# An antibody Fv against ribosomal protein uS17c

The surface this antibody covers on small ribosomal subunit protein uS17c, from Ochrophyta, is a group of β-strands with an adjoining loop and the C-terminal tail. Exposed aliphatic side chains lie there among charged and polar ones. Nothing here has been assayed: the structures and all effects on binding come from a model.

Target sequence, possibly a single domain of the protein: MAKKQRIGVVVSDKAEKTVTVAIKIRYQHPKYLKTLTKIKKYLVHDENSSSKIGDIILIEETAPISKRKYWKIKEIISIYQELK

Starting Fv: VH: QVQLVQSGGEVKKPGASVKVSCKASGYDFDVPLYSWVRQAPGQGLEWMGWILDLTLKTNYEQKFQGRVTMTTDTSTGTAYMELRSLTSDDTAVYYCARTNYSVEPTENSDAMEVWGQGTTVTVSS VL: DIQLTQSPDSLAVSLGERATINCKSSQSLYLSRINKNGLAWYQQKPGQPPKLLIYWASNRESGVPDRFSGSGSGTDFTLTISSLQAEDVAVYYCQQDYTKPFTFGGGTKVDIK

Computed backbone of the complex, before any changes:
Amino acid sequence: MAKKQRIGVVVSDKAEKTVTVAIKIRYQHPKYLKTLTKIKKYLVHDENSSSKIGDIILIEETAPISKRKYWKIKEIISIYQELK
Amino acid sequence: QVQLVQSGGEVKKPGASVKVSCKASGYDFDVPLYSWVRQAPGQGLEWMGWILDLTLKTNYEQKFQGRVTMTTDTSTGTAYMELRSLTSDDTAVYYCARTNYSVEPTENSDAMEVWGQGTTVTVSS
Amino acid sequence: DIQLTQSPDSLAVSLGERATINCKSSQSLYLSRINKNGLAWYQQKPGQPPKLLIYWASNRESGVPDRFSGSGSGTDFTLTISSLQAEDVAVYYCQQDYTKPFTFGGGTKVDIK
Repeated sequence: MAKKQRIGVVVSDKAEKTVTVAIKIRYQHPKYLKTLTKIKKYLVHDENSSSKIGDIILIEETAPISKRKYWKIKEIISIYQELK
Repeated sequence: QVQLVQSGGEVKKPGASVKVSCKASGYDFDVPLYSWVRQAPGQGLEWMGWILDLTLKTNYEQKFQGRVTMTTDTSTGTAYMELRSLTSDDTAVYYCARTNYSVEPTENSDAMEVWGQGTTVTVSS
Repeated sequence: DIQLTQSPDSLAVSLGERATINCKSSQSLYLSRINKNGLAWYQQKPGQPPKLLIYWASNRESGVPDRFSGSGSGTDFTLTISSLQAEDVAVYYCQQDYTKPFTFGGGTKVDIK
């Protein structure tokens, strides 16, 4: 089976080897069948502590690393950087 | 493919404000980023700022800080740029542009892939 | 702010000949965290919005002809049109997306000799 992949924005990088990533999720309203969106935050494994708040990253589903952590960083797509 | 359609041209007096709209249609991306770029007559391109739709975070070029407000309306797929306290130096064509971040293709960048047609704003006394 | 200096300001090239445009940055555009240079090239024809040609200094955008290529790293970058066509008459801009604020070069006007 193909592993699920998502794109999101790093919103917290305080934990060791873990970042919190905000992702837009689309779903269909169960009664009205209209497409809706919401923002969900996932814990993402960052083995090399390579990502920072503001980065846009590609994440990939993985075997559970802990009860709440089953995503890992696949690629940093965009680096948030201010001069200096 | 994604298309960006901007609101029509406007003539304004000094001291007024202008609000330009930029409606996206076609394929929707998970992390849309809208940039605004202007071009004065006979001049080069000037980056004004961006807004990240997912977080509503903005980043404005310093000369526009305090005069510009960038927003999005996700229900309509429309980005807006409002520039206040207009002077004749603000006469320009205003472009919206969109950076597309997607799972595929695997090679993404911050470059502005899709551009609106431009909105001419003329500020005259 | 990062300043981008393009040279020449304008050039005229015979059909089928090579056109070379340079862009020099006031500081390095190398993003070590992703091993990329934050430099893009745009083409703008009269009365039209800019069109993306090259991203990450050397990657050609989808649908851009093979005659367009980008090269360079750090502070010195080049856009090359290997065999100039009539439809390539335009103004070309480099732009850094290394850090905010993003900035553009002053443009290079390309004409047929």

Numbering runs sequentially along each chain and follows no antibody scheme. Binder residues are marked VH or VL. Each candidate is built on the best design so far and compared with it.

## CDR-H3 and CDR-H2

Would one anticipate the VH Asn108Thr variant to bind the target less well than the starting design?

Prediction: Yes, weaker binding is anticipated. In CDR-H3, VH Asn108 rests against target Ile77, whereas threonine only grazes it. Threonine branches close to the backbone and has less reach, which probably loosens the fit. Asparagine stays.

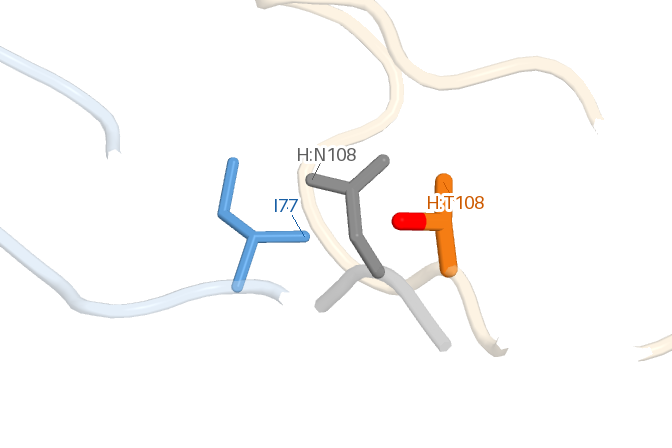
VH Asn108Thr beside target Ile77, with the old side chain in gray, the new one in orange and the target in blue. Here and below, any dashes link polar atoms that lie close in one sampled model; the discussion ignores those that don't recur across predictions.

Is it true or false that, with VH Asp53Gly, the binder no longer binds as well as the best design so far?

Prediction: True, it binds far less well. VH Asp53, in CDR-H2, forms a salt bridge with target Lys24, and glycine makes no lasting contact. VH Asp28 picks up a bridge to Lys24 and a backbone hydrogen bond to target Arg26, without rescuing the candidate. Glycine may cost more than a charge, since it can also make the loop more flexible. The change is dropped.

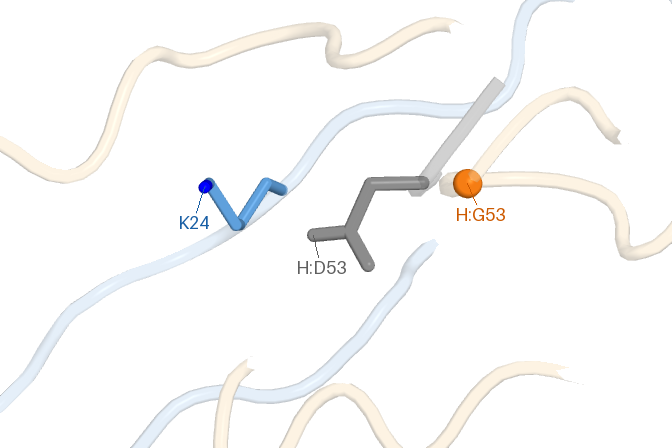
VH Asp53Gly near target Lys24.

## The VL loops

Can you tell how binding shifts, if at all, with VL Asp97Ser?

Prediction: It shifts upward. Neither residue at this CDR-L3 position stays in contact with the target, so the contacts do not explain the gain. Removing a charge might help the loop settle, but that is conjecture. This candidate becomes the best design so far, and VL Ser97 is carried forward.

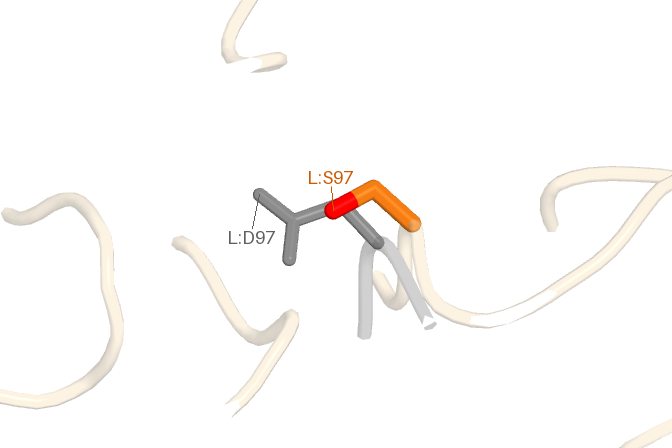
VL Asp97Ser, with no target residue close enough to draw.

Which label fits VL Glu61Tyr: beneficial, detrimental or neutral?

Prediction: Neutral. This CDR-L2 position engages the target with neither side chain. Trading an acid for an aromatic ring is a large chemical change, but the ring apparently has nothing on the target to lie against. Glutamate is kept.

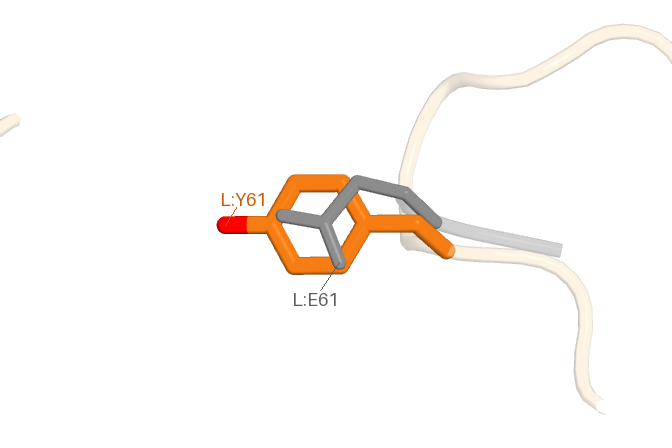
VL Glu61Tyr, with no target residue within drawing range.

## CDR-H3 and CDR-L3

Would one expect VH Val103Thr to bind less well than the best design so far?

Prediction: No, comparable binding is expected. VH Val103, in CDR-H3, sits against target Gln5, Arg6, Ile7 and Leu58, and threonine retains all but Gln5. The two side chains have nearly the same shape, so a hydroxyl in place of a methyl seems tolerable while the nonpolar contacts survive. With no gain, valine remains.

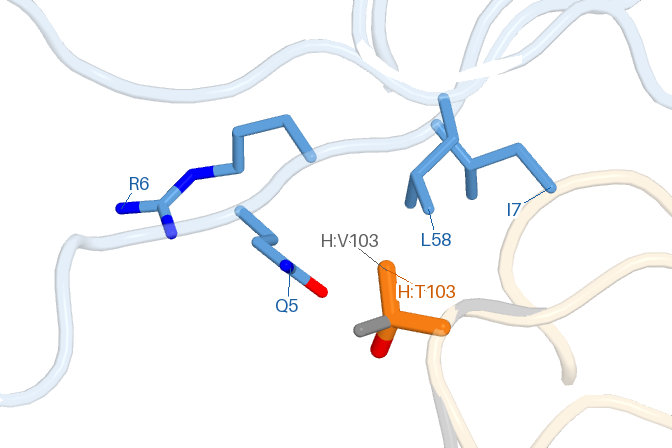
VH Val103Thr among target Gln5, Arg6, Ile7 and Leu58.

True or false: does VL Tyr98Arg leave the binder weaker than the best design so far?

Prediction: False; it binds about as well. In CDR-L3, the backbone of VL Tyr98 hydrogen-bonds to target Gln81, while arginine instead leans against target Glu82. VL Thr99 loses its hydrogen bonds to the backbone of target Gln81, Glu82 and Leu83, and VL Lys100 gains one to the backbone of target Tyr80. The tail appears able to accept another arrangement at little net cost. The change is not adopted.

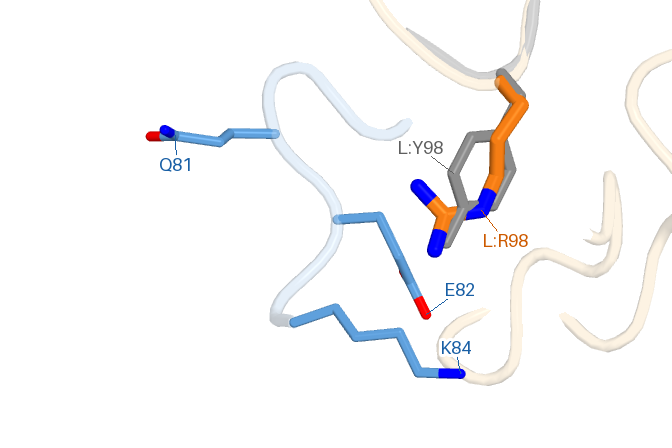
VL Tyr98Arg alongside target Gln81, Glu82 and Lys84.

Which way, if any, does binding move with VH Ser109Thr?

Prediction: It stays about where it was. Although this position is in CDR-H3, neither serine nor threonine holds a contact with the target. The added methyl presumably has little to help or hinder, and serine stays.

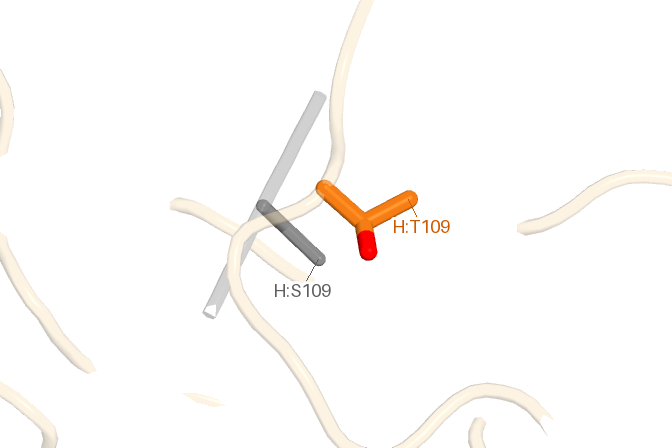
VH Ser109Thr, with no target residue near enough to show.

Is VH Asp110Thr best labelled beneficial, detrimental or neutral?

Prediction: Detrimental. VH Asp110, in CDR-H3, hydrogen-bonds to target Ser78. Threonine merely touches that serine, and VH Tyr101 bonds to it instead. Further away, VH Leu54 loses contact with target Ile23, and VL Thr99 and VL Lys100 lose hydrogen bonds to the backbone of target Leu83 and Gln81, respectively. The cost may lie in this wider loosening as much as in the local bond. Aspartate is retained.

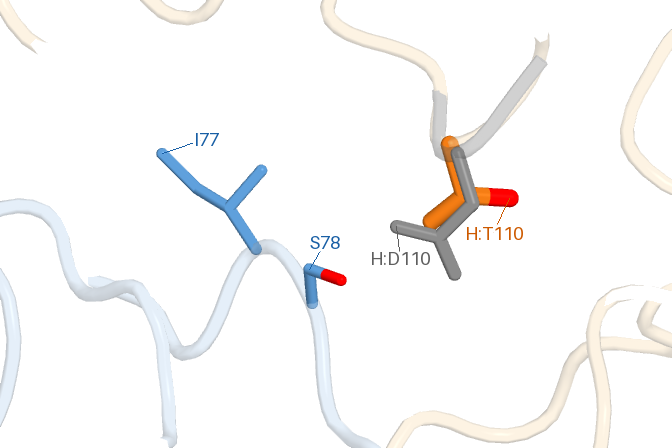
VH Asp110Thr next to target Ile77 and Ser78.

## The VH loops over the strands

Should one anticipate weaker binding from VH Leu33Glu than from the best design so far?

Prediction: No; one would anticipate better binding. VH Leu33, in CDR-H1, has no persistent target contact, and glutamate only brushes target Ile56. Elsewhere, VH Asn59 gains a hydrogen bond to target Glu82, VH Tyr101 replaces VH Asp110 as the partner of target Ser78, and VH Thr55 leaves target Val9.

The benefit therefore looks indirect, perhaps a resettling of the neighbouring loops. It also suggests that the bond from VH Asp110 to Ser78 is not essential in itself. This candidate is now the best design so far, carrying both VH Glu33 and VL Ser97.

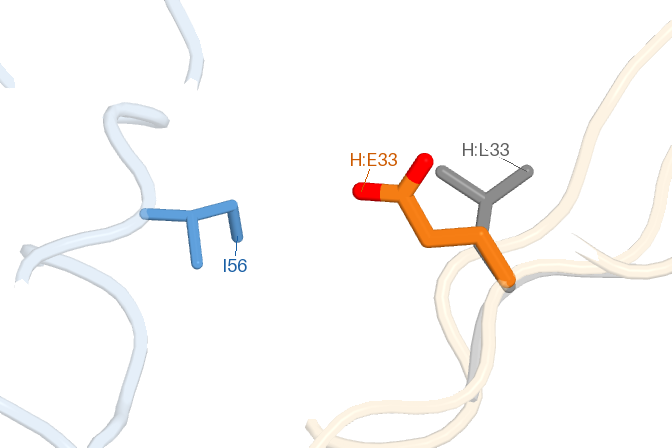
VH Leu33Glu near target Ile56.

Is it true or false that VH Val103Asp falls short of the best design so far in binding?

Prediction: True, it binds less well. Aspartate at this CDR-H3 position keeps valine's contacts with target Gln5 and Ile7 but gives up Arg6 and Leu58. VH Asp28 also loses its salt bridges to target Lys24 and Arg26, and the backbone of VH Phe29 loses its hydrogen bond to Lys24, although VH Asp53 gains a bridge to that lysine.

Since threonine is tolerated here, some polarity is acceptable. The likelier problem is a charged group, costly to strip of water, beside target Ile7 and Leu58. Valine stays.

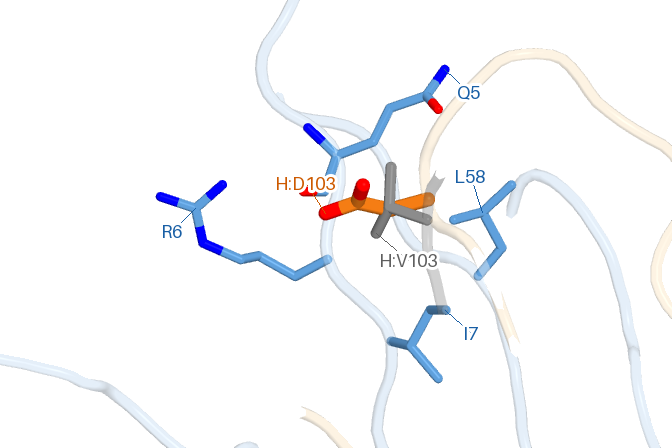
VH Val103Asp with target Gln5, Arg6, Ile7 and Leu58.

## CDR-H2 and CDR-L3, from strands to tail

How does binding shift, if at all, with VH Leu54Ile?

Prediction: It doesn't shift appreciably. VH Leu54, in CDR-H2, nestles among target Val9, Ala22, Ile23, Lys24 and Ile39. Isoleucine reaches all of these except Ile23, and VH Asp30 loses contact with target Ile7. An equally large nonpolar side chain seems to cover the patch adequately despite its different branching. Leucine is kept.

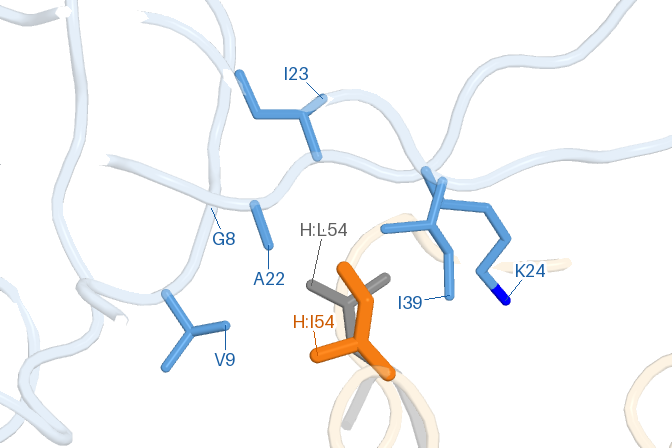
VH Leu54Ile against target Gly8, Val9, Ala22, Ile23, Lys24 and Ile39.

Which label would you give VH Asn59Glu: beneficial, detrimental or neutral?

Prediction: Detrimental. VH Asn59, in CDR-H2, hydrogen-bonds to target Glu82. Glutamate instead bonds to target Tyr80 and lies against both Tyr80 and Leu83. Meanwhile VL Thr99 loses its nonpolar contact with target Gln81 and its bond to the Leu83 backbone, and VL Lys100 no longer rests on Tyr80.

An amide can donate a hydrogen bond to Glu82, whereas a carboxylate would tend to repel it, plausibly disturbing the tail. The new contacts do not appear to compensate, and asparagine remains.

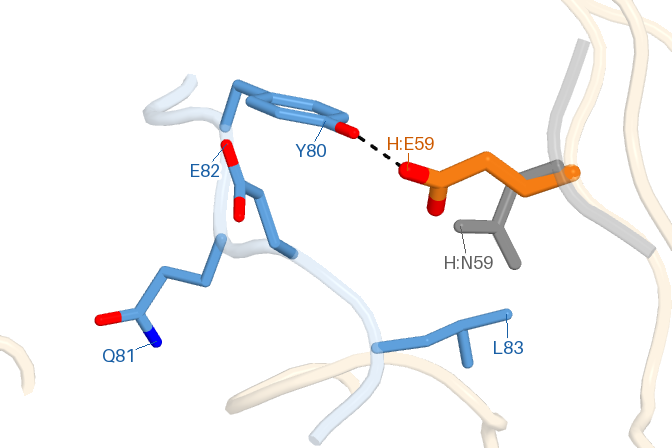
VH Asn59Glu beside target Tyr80, Gln81, Glu82 and Leu83.

Would one anticipate VH Leu54Asn to bind less well than the best design so far?

Prediction: Yes, much weaker binding is anticipated. Asparagine holds none of the contacts that leucine makes with target Val9, Ala22, Ile23, Lys24 and Ile39. VH Asp30 also parts from target Ile7, and VH Tyr101 loses its hydrogen bond to target Ser78.

Asparagine resembles leucine in outline, but its amide prefers water to an aliphatic surface. Together with the tolerance for isoleucine, this suggests that hydrophobic character matters more here than exact shape. The change is discarded.

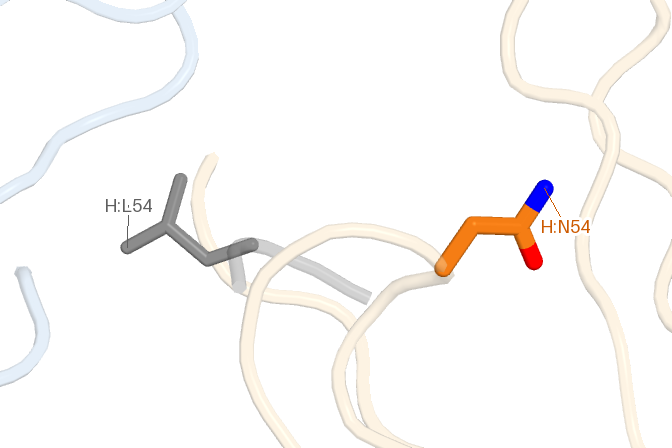
VH Leu54Asn, with the old binder laid onto the new pose and no target residue close enough to draw.

True or false: does VH Leu52Ile weaken binding relative to the best design so far?

Prediction: False; it binds about as well. Leucine and isoleucine at this CDR-H2 position both lie against target Val9. Either isomer evidently offers the valine enough nonpolar surface, and leucine stays.

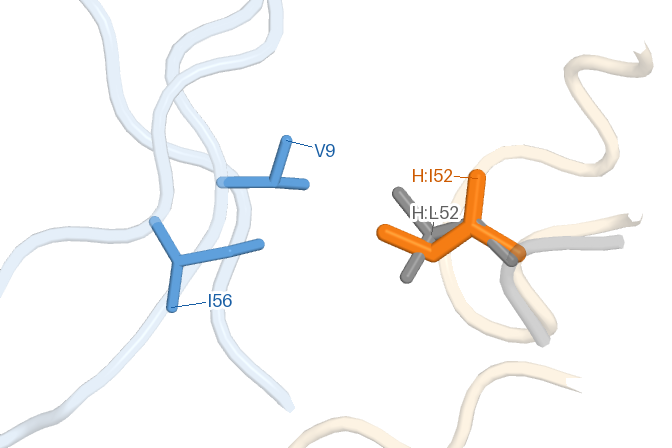
VH Leu52Ile near target Val9 and Ile56.

Can you say whether binding moves up, down or not at all with VL Lys100Asn?

Prediction: It moves down. VL Lys100, in CDR-L3, lies along target Tyr80 and forms backbone-to-backbone hydrogen bonds with target Gln81 and Leu83. Asparagine preserves those bonds and adds one to the Gln81 backbone, while VH Thr55 regains contact with target Val9. The contact with Tyr80, however, is gone. Lysine's long hydrocarbon stem probably covers the ring in a way that the shorter amide cannot. Lysine is retained.

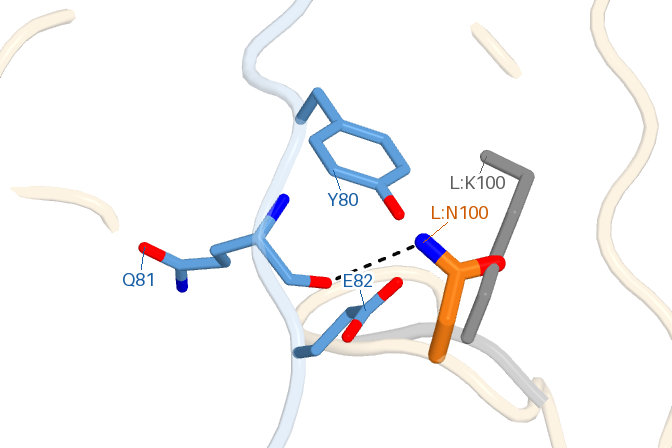
VL Lys100Asn with target Tyr80, Gln81 and Glu82.

## The interface as a whole

The best design overall carries VH Leu33Glu + VL Asp97Ser. It is predicted to bind far better than the starting design, with a confidently modelled interface, although neither new side chain makes a substantial contact with the target.

Final Fv: VH: QVQLVQSGGEVKKPGASVKVSCKASGYDFDVPEYSWVRQAPGQGLEWMGWILDLTLKTNYEQKFQGRVTMTTDTSTGTAYMELRSLTSDDTAVYYCARTNYSVEPTENSDAMEVWGQGTTVTVSS VL: DIQLTQSPDSLAVSLGERATINCKSSQSLYLSRINKNGLAWYQQKPGQPPKLLIYWASNRESGVPDRFSGSGSGTDFTLTISSLQAEDVAVYYCQQSYTKPFTFGGGTKVDIK

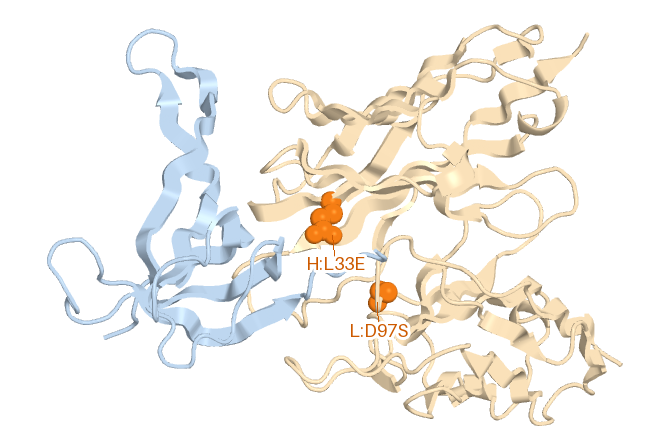
The final complex, with the target in pale blue, the binder in pale orange and the side chains that differ from the start as orange spheres.

On the strands, the predictions favor nonpolar cover. VH 54 needs a side chain such as leucine or isoleucine over target Val9, Ala22 and Ile39, and either also serves at VH 52. VH 103 suits a compact, uncharged valine or threonine against target Ile7 and Leu58. Asparagine is preferred to threonine at VH 108, beside target Ile77. VH Tyr101 spans target Ile7, Ile56, Ile77 and Ser78, though no candidate varies it.

At the edges, the modelled interface pairs opposite charges: VH Asp28 and VH Asp30 meet the basic patch of target Lys24 and Arg26, and VL Arg33 meets target Asp55. These positions are also untested. Aspartate is favored over glycine at VH 53 and over threonine at VH 110, even though neither aspartate keeps a steady target contact in the final design.

Along the tail, the predictions favor a neutral hydrogen-bond donor at VH 59 for target Glu82 and a long side chain at VL 100 for target Tyr80, with CDR-L3 bonding to the tail's backbone. Just behind the contact surface, they favor glutamate at VH 33 and serine at VL 97. What they disfavor is an amide at VH 54, glycine at VH 53, an acid at VH 103 or VH 59, and giving up cover of target Tyr80 in exchange for another hydrogen bond.